# Reading a minibinder's interface with SecB

We started with a 92-residue minibinder that laid a long strand along a sheet edge of SecB, the protein-export chaperone of Gammaproteobacteria. All structures and binding outcomes here were estimated by computation, and none was measured.

The target: MDKELISQAIKSLELIDIHLYSTSIARFEEISADSYPDEMAQQNKISIKAEFLEKADESDDSKLIHAKVEFGLRFIEEEEGSDIKTLAEIEACFIAKYHQLADISEEAISEFMQFNVVHNVWPFWREHAFRSAAQAKLPTPMISLFKPASE

The starting design: MLEGYRPLGVLLVEIDWVPNDPDFPNMIALYAAVISPRAVKRQFKGIDDIDVEELAREVARRRYGDYLSEEEYERNLKRFLEFVEEQERRRQ

Here is the predicted structure of the unmutated complex.
Amino acid sequence: MDKELISQAIKSLELIDIHLYSTSIARFEEISADSYPDEMAQQNKISIKAEFLEKADESDDSKLIHAKVEFGLRFIEEEEGSDIKTLAEIEACFIAKYHQLADISEEAISEFMQFNVVHNVWPFWREHAFRSAAQAKLPTPMISLFKPASE
Amino acid sequence: MLEGYRPLGVLLVEIDWVPNDPDFPNMIALYAAVISPRAVKRQFKGIDDIDVEELAREVARRRYGDYLSEEEYERNLKRFLEFVEEQERRRQ
């Protein structure tokens, strides 16, 4: 079912746009690629709002997926008592849009929004985060490749 | 949200600061699969009849169950359940 749903969705939805909506780089402590605490760790966050939409006009039956994907990573240092000290932070928000090319089930659309949207946007975030850190002379973040679902 | 469009479905996922994990991208997708029925129910129906842990176990079984050794499966399941539990705690 999941493989069939993903395969159906990939064939029936066309990515038409991914773009950077907003970004920020914040340095809270004087760290750099050459000078940071031995115990420095990284945390990540994400926020996704994906909508499957249809045109409200009778003369146009087009459907699309509009996704707003916000990413963040931060460098932290754990203090005594398990408190967290934030050293620096990179955030970015991306917009992704897809046109529907063929009718597919509600379940296939849902599967696509759950898995494929993040998969499609992830390389843009990864490149942005690496480039932003390098440009700001921050430590290189650790951002894994997004592996396809394996069955 | 977009002018001239009517929503047919919505997915909302929020994962606040978590430790870096090489499997984070996969955890995003797994967690989205857990909360997707709840997101629909919250938007259009009540939300309290979903057993989040049971859903998370089912999602993890479908993702990891045929791919991993028993030891790897149990390790990943534990990590995923802890992740889900923490996210649900933060949502309260």

The binder's strand and its flanking loops formed backbone hydrogen bonds along the target from Q42 to A56. Alongside, the binder's first helix rested against target I46, Q114, V118 and W122, while residues farther along reached the target's C-terminal tail. Each step changed the baseline, meaning the best binder up to that point.

## The strand and the turn into the first helix

The first step changed N to E at position 20 and F to L at position 24, for a predicted loss. Binder E20 kept the loop's hydrogen bonds to target Q42 and N44. In the helix, L24 still met target N44 and W122 but no longer reached K45 or I46. The smaller side chain may have mattered, though the two changes were not separated.

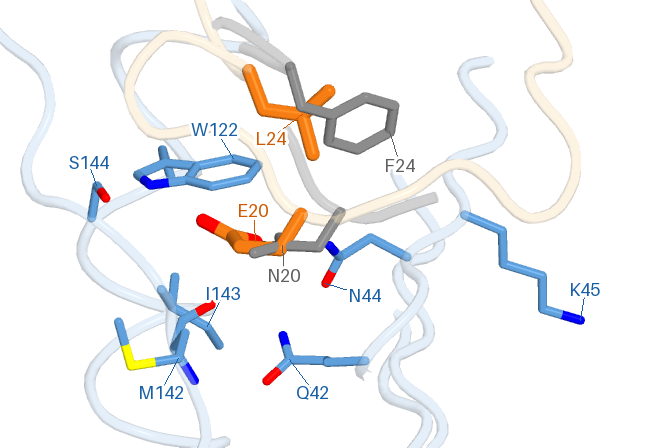
N to E at position 20 and F to L at position 24, with old side chains in gray, new ones in orange, and target residues including Q42, N44 and W122 in blue. Only one of the repeated predictions is pictured each time, with dashes for its possible hydrogen bonds; the text goes by what most predictions agree on, which may be fewer bonds.

On the strand, L to I at position 8 with L to W at position 11 made the design less likely to bind, by the model. Binder W11 added contacts with target I48 and F52, yet its neighbors V10 and V13 lost theirs with target E51 and I48. Perhaps the bulky ring made room for itself at their expense.

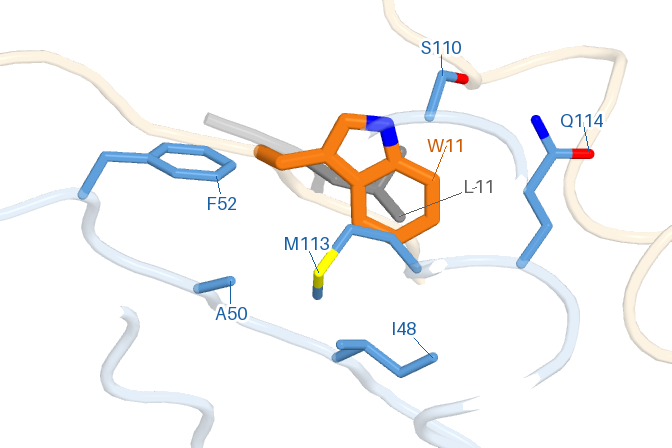
L to W at position 11, among target I48, F52, M113 and Q114.

Next came V to L at position 18 and F to M at position 24, and a large predicted loss. Binder V18 had made a backbone hydrogen bond to target N44, and F24 had lain against target I46 and W122. The variant could not be placed reliably, leaving no new contacts to interpret. The starting design remained the baseline.

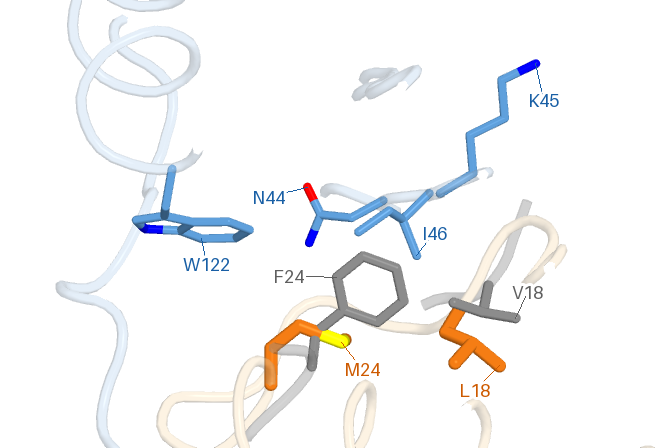
V to L at position 18 and F to M at position 24, with target N44, K45, I46 and W122.

## The helices and the neighboring strand

Changing P to L at position 37 brought a predicted gain and was carried forward. The proline, in the first helix, had made no consistent target contact, whereas leucine reached target E107. Leucine also restores the backbone NH that proline lacks, so a more regular helix may have contributed.

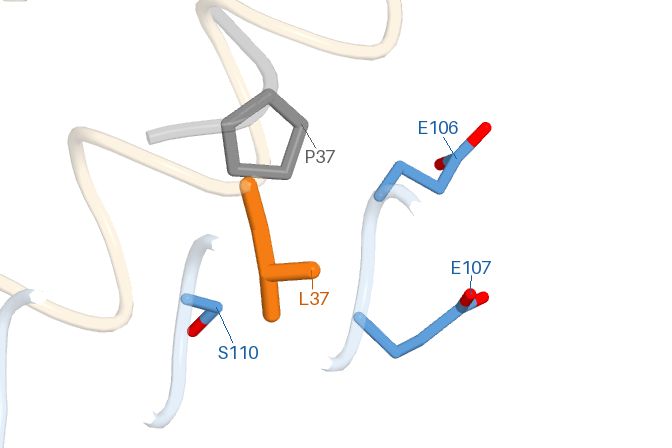
P to L at position 37, with the old binder overlaid on the new pose near target E106, E107 and S110.

In the third helix, N to K at position 76 left the prediction about level and was not kept. The asparagine had no steady partner on the target, and the longer lysine only grazed target E151. Opposite charges in such loose contact apparently added little.

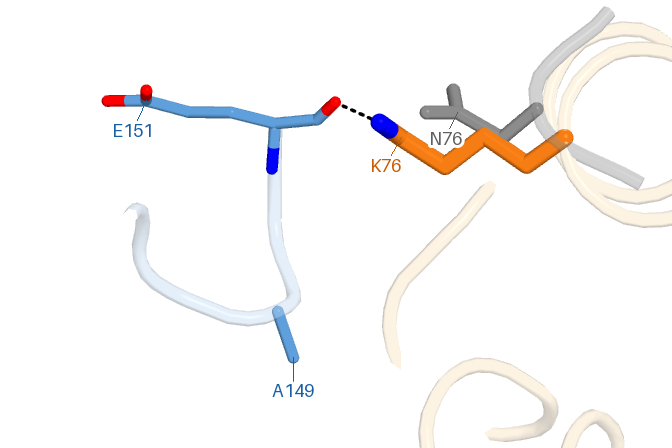
N to K at position 76, near target A149 and E151.

Back on the strand, a predicted loss followed V to I at position 10 with L to N at position 11. Binder I10 kept target K49 but lost E51. Binder N11 preserved the backbone bond to target A50 while giving up leucine's contacts with F52 and M113. A polar amide probably suited that oily patch poorly, although position 10 may have shared the blame.

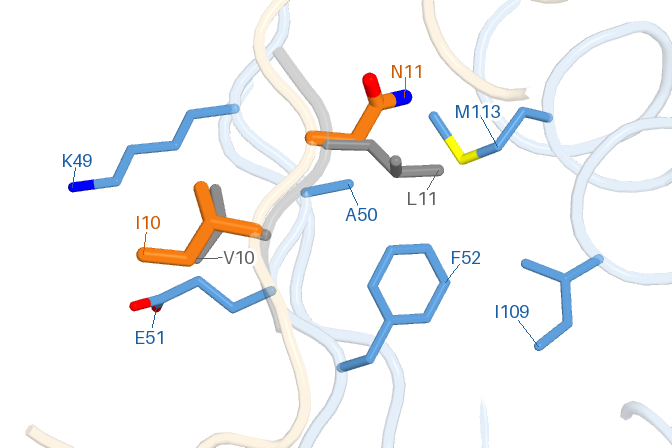
V to I at position 10 and L to N at position 11, beside target K49, E51, F52 and M113.

On its own, F to S at position 24 made the design far less likely to bind, by the model. The phenyl ring had leaned on target N44 and W122, and serine held on to neither. Nearby, binder I28 also lost target V118. This end of the helix seemed to need more nonpolar bulk than serine offered.

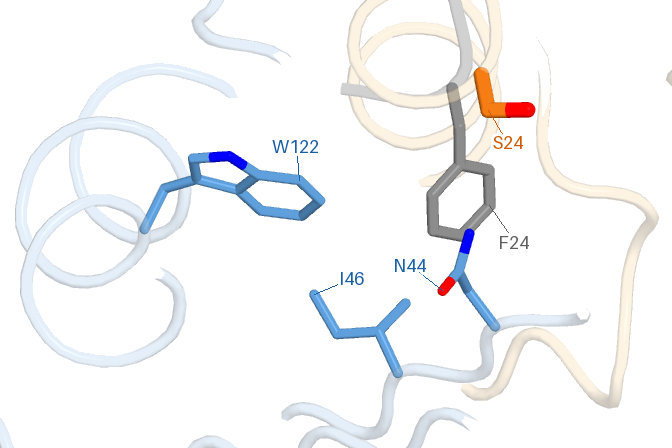
F to S at position 24, facing target N44, I46 and W122.

The next step combined A to P at position 29, A to V at position 32 and L to R at position 37, and the predicted loss was large. The binder's alanines had sat close to target V118, and its leucine against target E107. No trustworthy pose emerged for the variant. A proline in mid-helix could have broken the backbone hydrogen bonding, but none of these changes was tried alone.

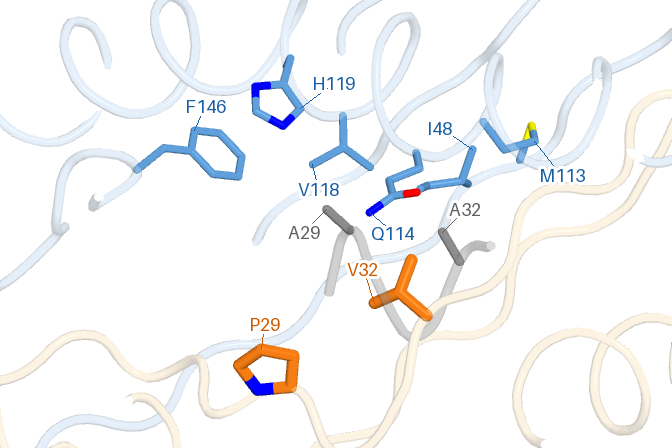
A to P at position 29 and A to V at position 32, overlaid on the earlier design's pose near target M113, Q114 and V118.

## The strand beside target F52

G to L at position 9 with S to A at position 36 made the design more likely to bind, by the model, and both entered the baseline. Binder L9 kept glycine's backbone bond to target F52 and added side-chain contacts with F52 and I109. Binder A36 touched target S110 and M113, as serine had. Covering nonpolar surface from position 9 was the visible explanation, though alanine's preference for helices may also have helped.

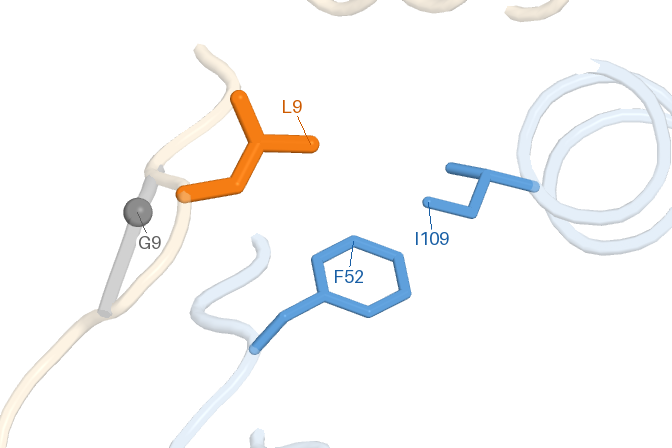
G to L at position 9, next to target F52 and I109.

Then L to V at position 11, N to D at position 26 and N to K at position 76 together gave a predicted gain, and all three were kept. Binder V11 lost target F52 but stayed against M113. Along the target's tail, binder D26 met F146 and hydrogen-bonded to the K147 backbone, while binder K76 bonded to the E151 backbone. A salt bridge also appeared between binder D23 and target K147. A better hold on the tail was a plausible cause, though K76 alone had made no clear difference earlier.

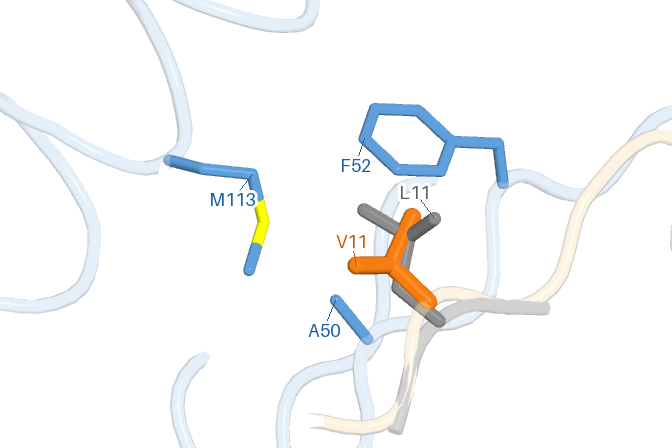
L to V at position 11, with target A50, F52 and M113.

## Along the sheet edge and the first helix

Y to H at position 5 with P to W at position 25 produced a predicted loss. Binder H5 kept most of tyrosine's contacts, dropping target S62. Binder W25 stayed on target W122 but traded S144 and F146 for N44 and I46, and the salt bridge to target K147 vanished. That suggested a loosened tail, without clearing position 5.

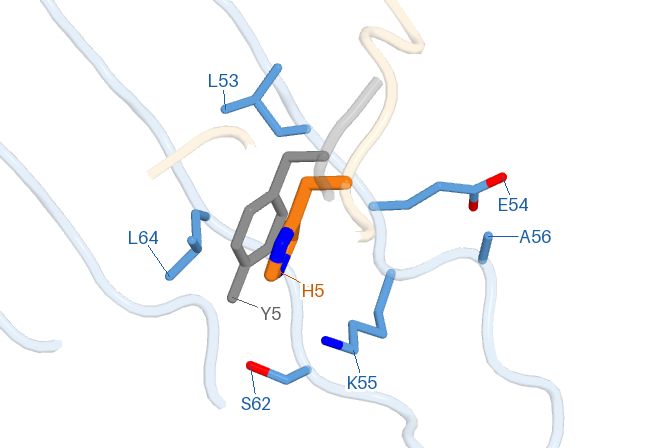
Y to H at position 5, among target L53, K55, S62 and L64.

With V to M at position 13, the model saw no real difference, and valine stayed. Both residues made the backbone bond to target I48 and touched its side chain, so methionine's extra length found no new partner.

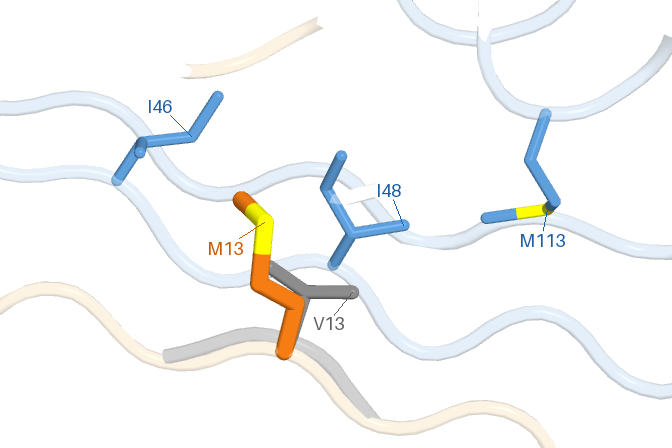
V to M at position 13, near target I46, I48 and M113.

M to G at position 1, I to L at position 15 and F to L at position 24 left the prediction essentially unchanged and were set aside. Binder G1 lost target H66, L15 kept target I46, and L24 kept target N44 but lost W122. Leucine at position 24 was therefore tolerated in this setting, although it had been part of a predicted loss before. The contacts did not explain the difference.

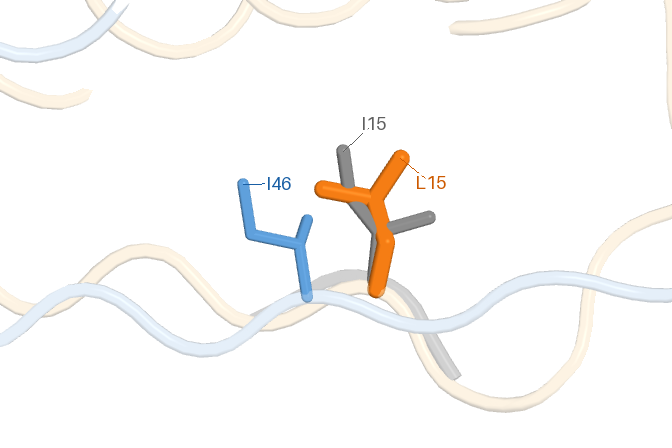
I to L at position 15, beside target I46.

After E to D at position 3 and A to N at position 33, the design was about as likely to bind, by the model, and the baseline stood. Either acid merely brushed target K55. Binder N33 hydrogen-bonded to target S110 and Q114, but contacts elsewhere with target F146, V118 and A149 slipped away, possibly canceling any benefit.

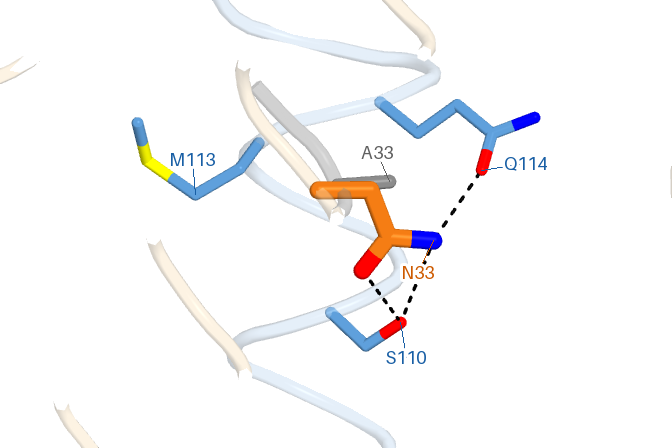
A to N at position 33, facing target S110, M113 and Q114.

Changing I to V at position 15 was neutral in the prediction, and isoleucine stayed. Valine, also nonpolar and well suited to strands, preserved both the backbone bond and the side-chain contact with target I46.

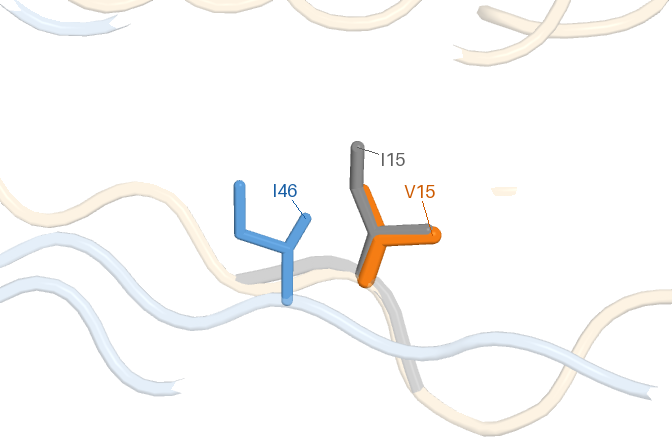
I to V at position 15, beside target I46.

## The whole interface

The best design came from the step that changed positions 11, 26 and 76. It carried L9, V11, D26, A36, L37 and K76, and by the model it was far more likely to bind than the start, with a confidently predicted interface.

Its sequence: MLEGYRPLLVVLVEIDWVPNDPDFPDMIALYAAVIALRAVKRQFKGIDDIDVEELAREVARRRYGDYLSEEEYERKLKRFLEFVEEQERRRQ

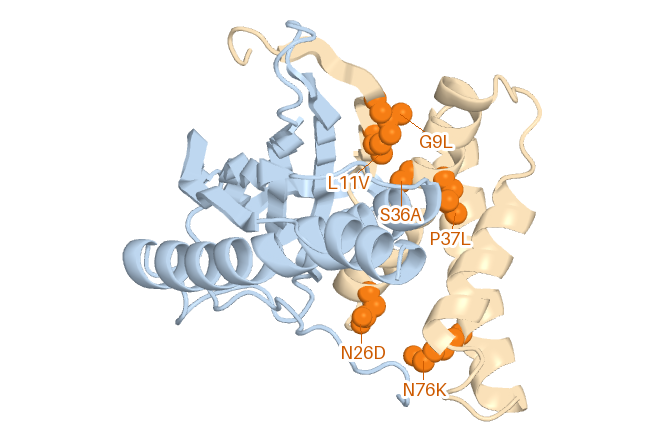
The final complex, with the target in pale blue, the binder in pale orange, and side chains that differ from the start as orange spheres.

So what did SecB want from a binder? The predictions favored a strand paired along its sheet edge, flanked by binder Y5 and W17, though W17 was never varied. Moderate nonpolar side chains suited that strand: leucine at position 9 against target F52 and I109, and valine at position 11 against target M113. Binder positions 13 and 15 accepted similar hydrophobic residues.

On the first helix, the predictions favored a sizable hydrophobic residue at position 24, with phenylalanine the safest choice, and leucine over proline at position 37. The best design also had proline at position 25 and small alanines at 29, 32 and 36, and it held the target's tail through the charged binder residues D23, D26 and K76.

The clearest thing to avoid was serine at position 24. Tryptophan or asparagine at position 11, tryptophan at 25 and proline at 29 also looked unfavorable, though each was seen only alongside other changes.